The target is a CRM domain-containing protein from Gammaproteobacteria, possibly one domain of a longer chain. Its site comprised a helix and a neighbouring loop, and the binder was a 121-residue nanobody. All structures and binding effects described here were computed, not measured in a laboratory.

Target sequence: MELDIQQRRALKAQAHHLKPVILIGQKGLHEALREELENALNHHELVKIKIAADRDSANVIVERLLDMTGATLIQRIGGTATLYRKRPEDL

Starting nanobody: QVQLQESGGGLVQPGGSLRLSCAASGRIFDDSSKSWFRQAPGKEREFVAVAGSRGRPPFYADSVQGRFTVSRDDAKNTVYLQMNSLKPEDTAVYYCAILEFPESLGFEFYWGQGTQVTVSA

The two are predicted to dock like this:
Amino acid sequence: MELDIQQRRALKAQAHHLKPVILIGQKGLHEALREELENALNHHELVKIKIAADRDSANVIVERLLDMTGATLIQRIGGTATLYRKRPEDL
Amino acid sequence: QVQLQESGGGLVQPGGSLRLSCAASGRIFDDSSKSWFRQAPGKEREFVAVAGSRGRPPFYADSVQGRFTVSRDDAKNTVYLQMNSLKPEDTAVYYCAILEFPESLGFEFYWGQGTQVTVSA
């Protein structure tokens, strides 16, 4: 779960090229959207989302998303947030 | 539902410190987002800080980064805001806010009544 500085820089560089795959709007994070976010993280590990809320509310919403998913926040730019969660693998 | 009670505000000189507390009661989610907002007279309410759960680092507004520290004590259902190096521009009513994830629709914030912080010479 902890990322070192070089890992974070590499992920930030990748994040610049991502397009948002999930939009979180006025309906919040309903069950289907939660499943979609979980699936995206499991398949891509690095996922960009768009949050349709004012900047100040979005800061709290992002923290809630990190709490729910266990993901790491890689970058927050404008109304988008890029999340990373390494897929668990057996050794 | 959730009742929030802020305390610790007051009058302080520039460069001083204050520690705010917010006690939560009622139905409480240990994984809820706990945060601080503030509102100066005649201005829009603005985000200050959010405490990370499960060991995640907190997040701060740029204007308070490095001067304020948010923390939580889940055993006491309390969130704290340590405010150091206070400036006159920090003068505001400080609100504790909890984001609850509604089961059916939208995000819902629960707000405390606020505590006044005044920074003046």

Numbering runs sequentially along each chain, not by an antibody scheme. Initially, the nanobody's framework and three binding loops (CDR1 to CDR3) covered the target helix from Asp56 to Asp67, with CDR3 also reaching target Ile24, Lys27 and Gly28. Each variant was compared with its parent sequence, the best design up to that point.

## G52P and F107I

Binder Gly52 (CDR2) grazed target Glu63, while Phe107 (CDR3) rested against target Ile24, Gly28 and Ile61. The mutations weakened predicted affinity and were dropped. No reliable pose emerged; proline may have strained CDR2, or isoleucine fitted poorly in place of the ring.

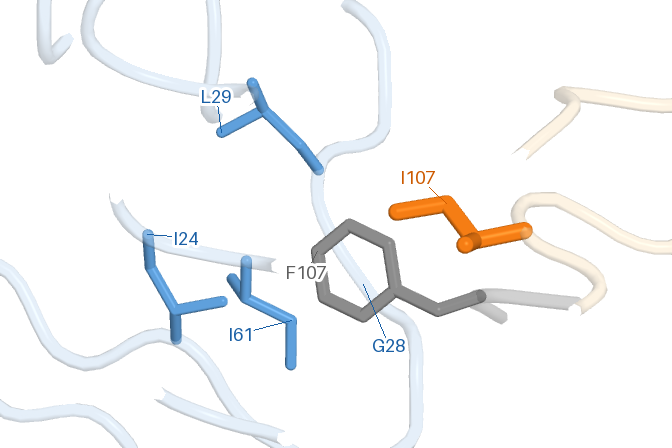
F107I laid onto the parent pose near target Ile24 and Ile61, with the old side chain gray, the new one orange and target residues blue. Here and below, any dashes link polar atoms that lie close in one sampled model; the discussion ignores those that don't recur across predictions.

## L105W and F107M

In CDR3, Leu105 brushed target Lys27, and Phe107 met target Ile24, Gly28 and Ile61. This pair left modelled binding about the same and was not kept. Trp105 reached target Leu29 and His30, while Met107 lost Ile24, so gains and losses may have cancelled.

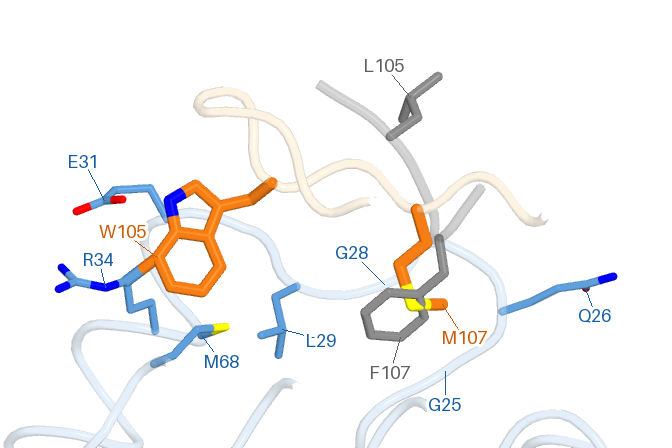
F107M and L105W near target Gly28 and Leu29.

## R56Q and F109R

Binder Arg56 (CDR2) touched target Leu66 and formed a salt bridge with Asp67; Phe109 (CDR3) covered target Ser57 and Val60. Predicted binding deteriorated, and the parent stayed. The variant could not be placed confidently, perhaps because it removed a charge pair and brought charge to a nonpolar patch.

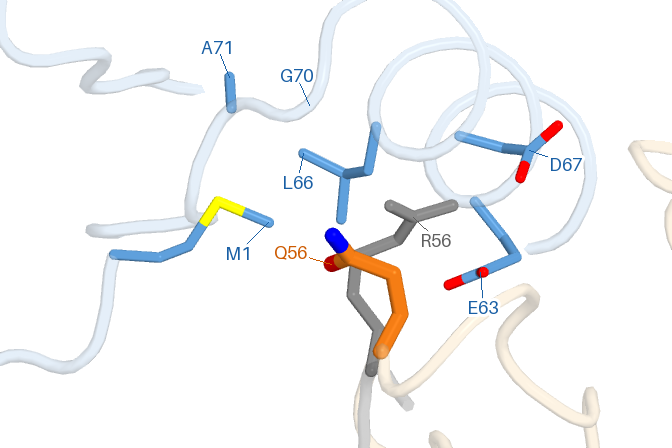
R56Q laid onto the parent pose near target Leu66 and Asp67.

## R54S and F101I

Binder Arg54 (CDR2) formed a salt bridge and a hydrogen bond with target Asp67, and Phe101 (CDR3) leaned on target Arg64. The variant was expected to bind far more tightly and became the parent sequence. Ser54 hydrogen-bonded to Asp67 through backbone and side chain, while Ile101 added target Leu29 and Met68. Binder Gly52 and Ser53 gained backbone bonds to target Glu63 and Asp67, respectively. Smaller side chains probably let the loops settle closer, though neither mutation can be credited alone.

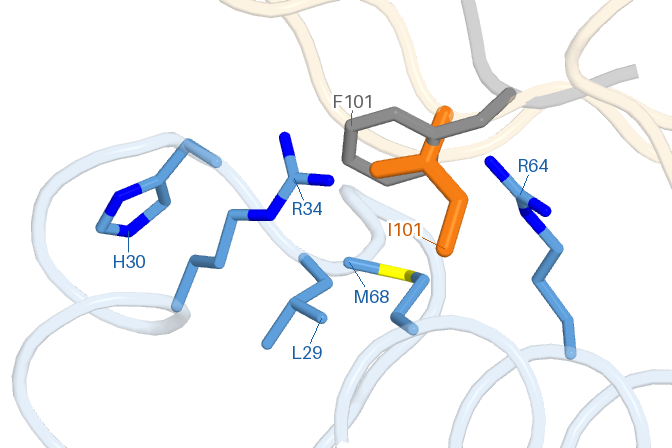
F101I near target Leu29, Arg64 and Met68.

## E103K and F109T

Binder Glu103 (CDR3) shared a backbone hydrogen bond with target Glu31, despite their like charges, and Phe109 covered target Val60. Once mutated, the binder was predicted to bind much worse, so the parent remained. No convincing pose was found. Losing the ring may have outweighed any relief of repulsion.

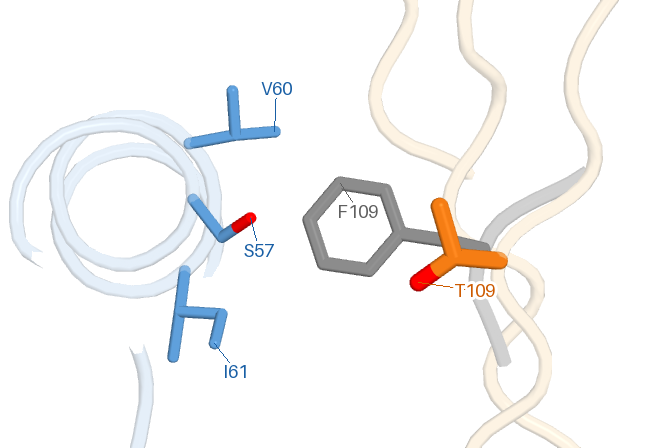
F109T laid onto the parent pose near target Ser57, Val60 and Ile61.

## S32R and S33N

In CDR1, Ser32 grazed target Arg64, while Ser33 lay against it and hydrogen-bonded to target Glu63. These mutations sharply reduced predicted affinity and were discarded. Arg32 paired with target Asp67 but approached the like-charged Arg64. Asn33 lost the Glu63 bond, and binder Asp31 lost its hold on Arg64. The new salt bridge apparently could not repay this disruption.

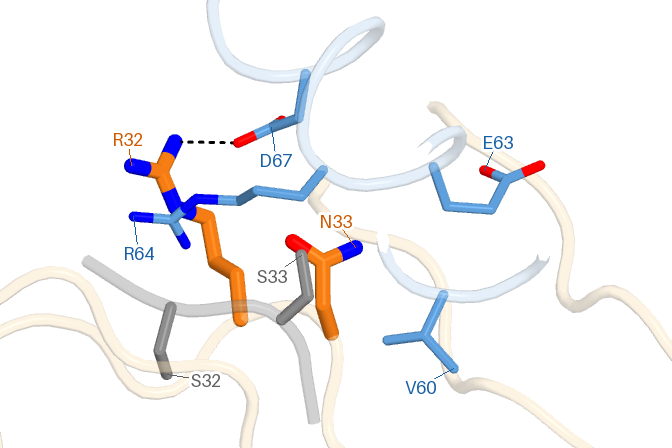
S32R and S33N near target Glu63, Arg64 and Asp67.

## S35I and S54N

Binder Ser35 (CDR1) touched target Val60, and Ser54 hydrogen-bonded to target Asp67. The pair greatly worsened modelled binding and was rejected. No trustworthy pose resulted; isoleucine may have crowded Val60, or asparagine upset the bonding to Asp67.

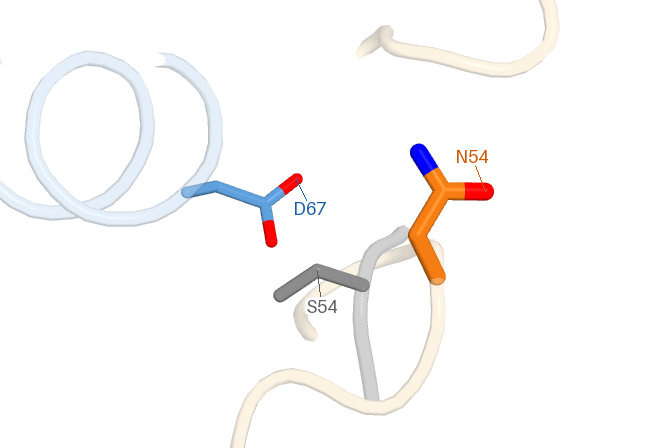
S54N laid onto the parent pose near target Asp67.

## D31N and S33T

Binder Asp31 (CDR1) held target Arg64 by a salt bridge and a backbone hydrogen bond, while Ser33 bonded to target Glu63. Predicted binding held roughly steady, and the parent was retained. Asn31 only skimmed Arg64, but Thr33 nestled against target Val60, Glu63 and Arg64, and binder Arg56 paired with Glu63. These gains possibly offset the lost bonds.

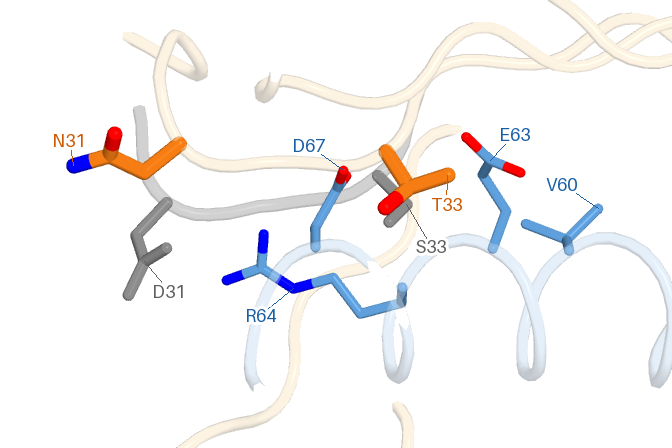
D31N and S33T near target Val60, Glu63 and Arg64.

## G106R and F107T

Binder Gly106 (CDR3) made a backbone hydrogen bond with target Lys27, beside Phe107's contact with target Ile24 and Ile61. The variant was expected to bind far more weakly and was set aside. It had no dependable pose. Arginine could have repelled Lys27, and threonine offers little nonpolar surface.

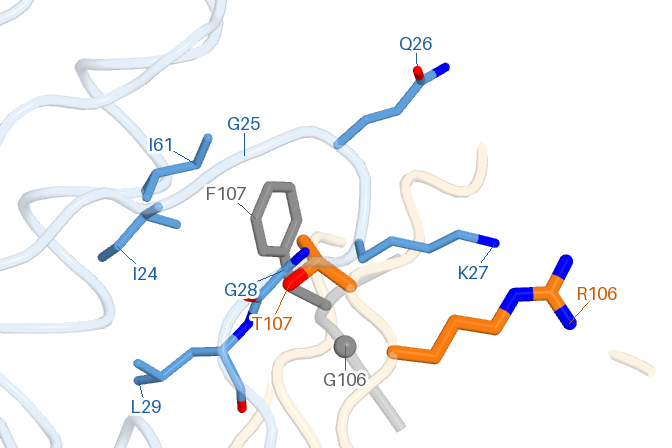
G106R and F107T laid onto the parent pose near target Ile24, Lys27 and Ile61.

## S33Y and E103Q

Binder Ser33 sat against target Glu63 and Arg64, and Glu103 bonded to the backbone of target Glu31. With both replaced, the computed binding was much poorer, leaving the parent in place. No pose was credible, plausibly because tyrosine was too bulky so near the helix.

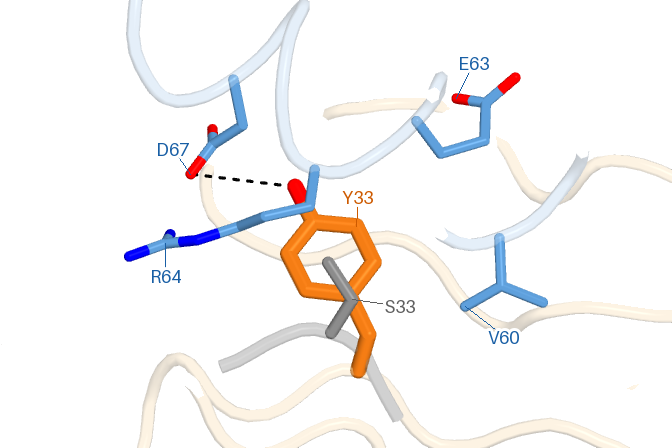
S33Y near target Glu63 and Arg64.

## G52R and I101F

Binder Gly52's backbone bonded to target Glu63, and Ile101 contacted target Leu29, Arg64 and Met68. The mutations markedly lowered predicted affinity and were abandoned. The pose was uncertain. Since the starting design accommodated Phe101, crowding by Arg52 seemed the likelier cause.

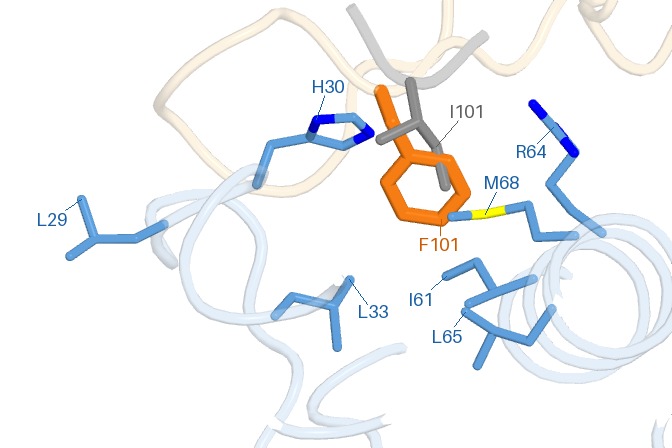
I101F near target Leu29, Arg64 and Met68.

## S104G and F107Y

Binder Ser104 (CDR3) had no consistent target contact, while Phe107 lay against target Ile24, Gly28 and Ile61. This combination improved modelled binding and became the parent sequence. Tyr107 kept Ile61, made backbone bonds with target Gly25 and Lys27, and hydrogen-bonded to the backbone of target Ala52. Gly104 lightly touched target Ala32 to Arg34, and binder Glu108 gained a salt bridge with Lys27. Glycine's flexibility and tyrosine's hydroxyl may together have reseated CDR3.

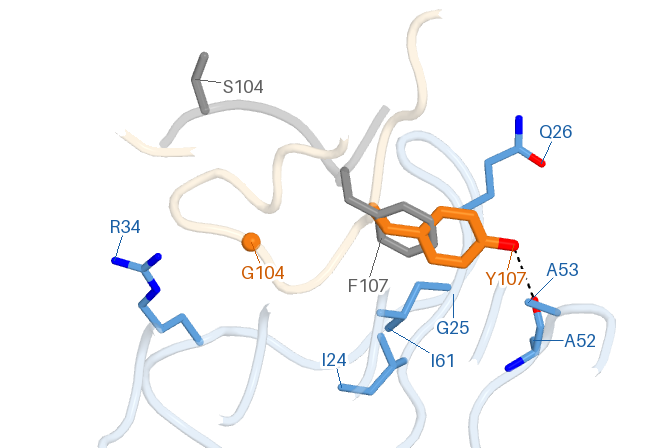
S104G and F107Y near target Gly25, Arg34, Ala52 and Ile61.

## S54Y and Y107V

Binder Ser54 bonded to target Asp67, and Tyr107 to target Gly25, Lys27 and Ala52. Predicted binding fell steeply, so the parent stood. Without a reliable pose the cause was unclear, but valine lacks tyrosine's reach and hydroxyl, and a ring at position 54 may have fitted badly.

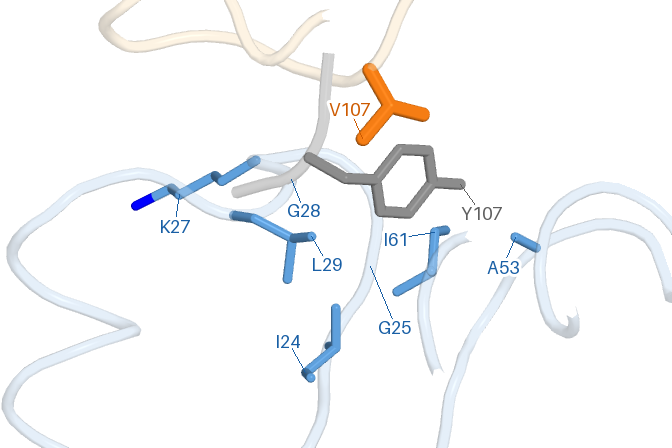
Y107V near target Gly25, Lys27 and Ile61.

## I101F and Y107F

Binder Ile101 touched target Arg64, Leu65 and Met68, while Tyr107 bonded to target Gly25, Lys27 and Ala52. This double reversion was expected to bind more weakly and was not adopted. Phe101 lost Leu65, and Phe107 kept nonpolar contacts but none of the hydrogen bonds. Either loss could explain the decline.

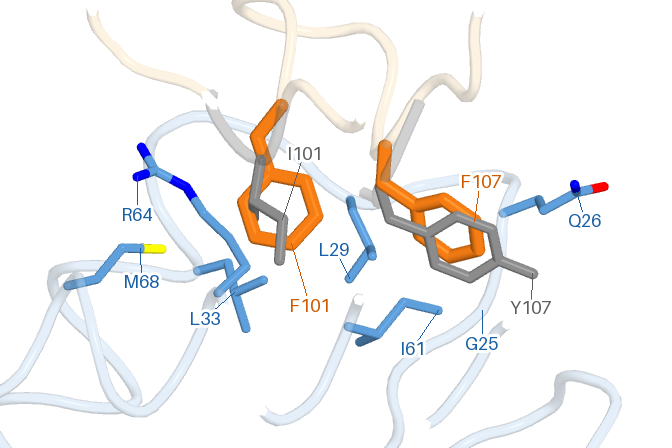
I101F and Y107F near target Gly25, Ile61, Arg64 and Met68.

## S32G and R56I

Binder Ser32 brushed target Arg64, and Arg56 lay along target Leu66 and Asp67. The mutated binder was predicted to bind far worse and was dropped. No firm pose emerged. Glycine may have loosened CDR1, or isoleucine suited the acidic surroundings poorly.

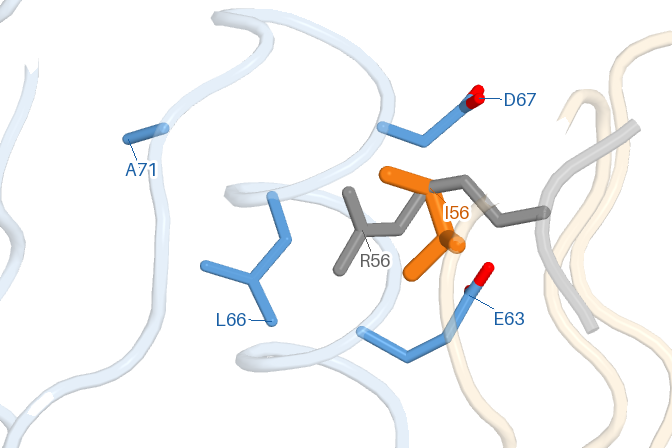
R56I near target Glu63, Leu66 and Asp67.

## R56H and Y107G

Binder Arg56 contacted target Leu66 and Asp67, while Tyr107 spanned target Gly25 to Ile61. These mutations severely weakened predicted affinity, and the parent was kept. The variant could not be positioned reliably. Glycine presumably vacated the ring's space, though histidine may also have contributed.

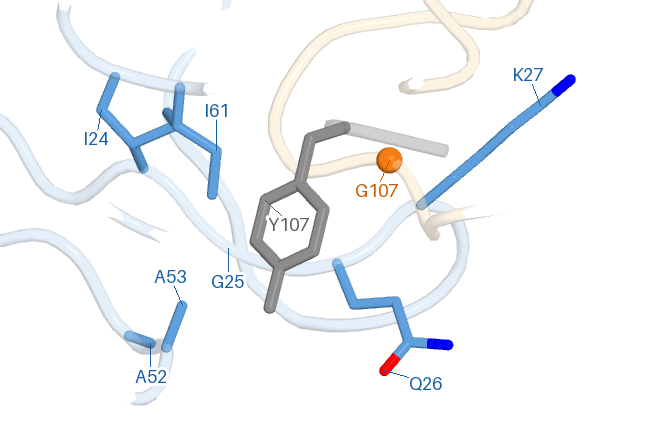
Y107G laid onto the parent pose near target Gly25, Ala52 and Ile61.

## D30S and L105G

Binder Asp30 (CDR1) had no lasting target contact. Leu105 now rested on target Ile24, Ala32, Leu33, Arg34 and Leu37, with a backbone bond to Ala32. The pair improved modelled binding and became the parent sequence. Ser30 remained uninvolved, while Gly105 bonded to the Leu33 backbone. Binder Asp31 and Ile101 reached target Arg34, and binder Ser32 gained a backbone bond to target Arg64. A rearrangement apparently outweighed the lost leucine contacts, although the mutations' separate effects were unresolved.

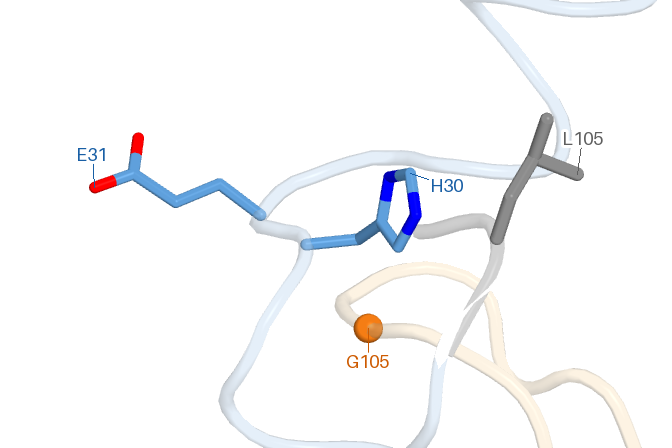
L105G near target His30 and Glu31, with the old binder laid onto the new pose.

## V50L and G52Q

In CDR2, Val50 touched target Val60 and Glu63, and Gly52's backbone bonded to Glu63. Predicted binding deteriorated greatly, and the variant was rejected. Leu50 lost Val60, Gln52 met target Asp67 instead of Glu63, and CDR1 lost bonds to target Arg34, Glu63 and Arg64. The added bulk probably displaced the binder from the helix.

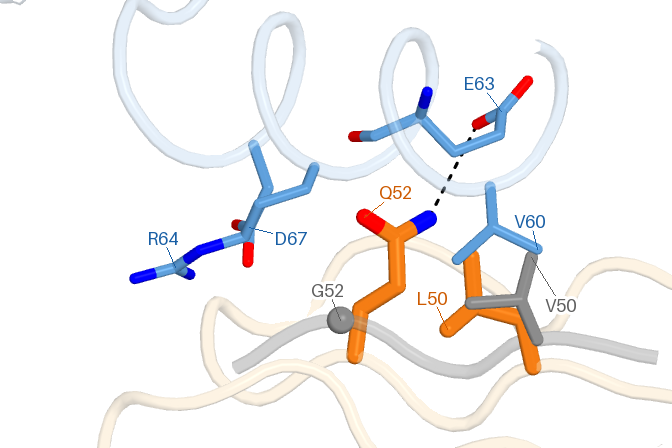
V50L and G52Q near target Val60, Glu63 and Asp67.

## S33P and G52R

Binder Ser33 and Gly52 both hydrogen-bonded to target Glu63. The variant was expected to bind much more weakly and was not kept. No credible pose remained. Proline lacks serine's hydroxyl, and arginine probably crowded the helix.

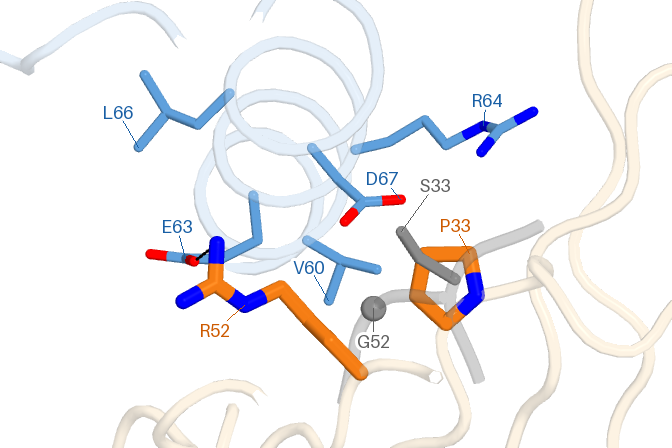
S33P and G52R near target Glu63 and Arg64.

## The resulting design

The best design carried D30S, R54S, F101I, S104G, L105G and F107Y. It was predicted to bind far better than the start, with moderate confidence in the interface.

Final sequence: QVQLQESGGGLVQPGGSLRLSCAASGRIFSDSSKSWFRQAPGKEREFVAVAGSSGRPPFYADSVQGRFTVSRDDAKNTVYLQMNSLKPEDTAVYYCAILEIPEGGGYEFYWGQGTQVTVSA

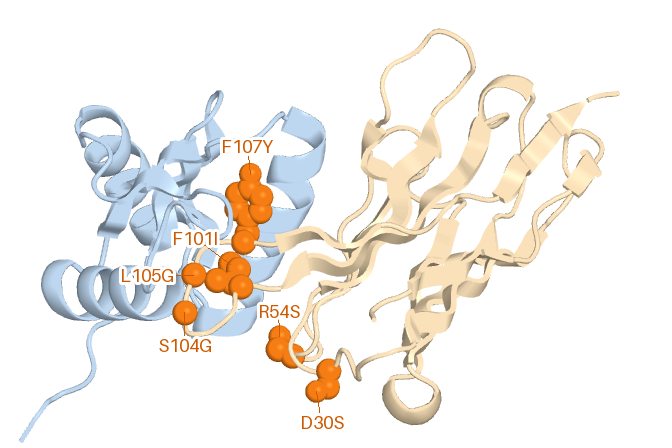
The final complex, with the target pale blue, the binder pale orange and side chains differing from the start as orange spheres.

Because mutations came in pairs, preferences at single positions remained inferences. The predictions favored nonpolar cover over target Val60 and Ile61, supplied by binder Phe37, Phe47, Val50, Leu99 and Phe109. Against target Glu63, Arg64 and Asp67, they favored small hydrogen-bonding residues at binder positions 32, 33, 53 and 54, with Gly52 and Arg56 retained. In CDR3, they favored Ile101 against target Leu65 and Met68, flexible glycines at 104 and 105, and Tyr107 combining a ring with hydrogen bonds. Binder Asp31 and Glu108 complemented the target's basic residues, though Asp31 appeared replaceable in one pairing.

The predictions disfavored variants that added bulk at binder positions 33 and 52, put small or branched residues at 107, or replaced Arg56 or Phe109. Overall, they favored a close backbone fit along the helix, with an aromatic anchor in the neighbouring loop.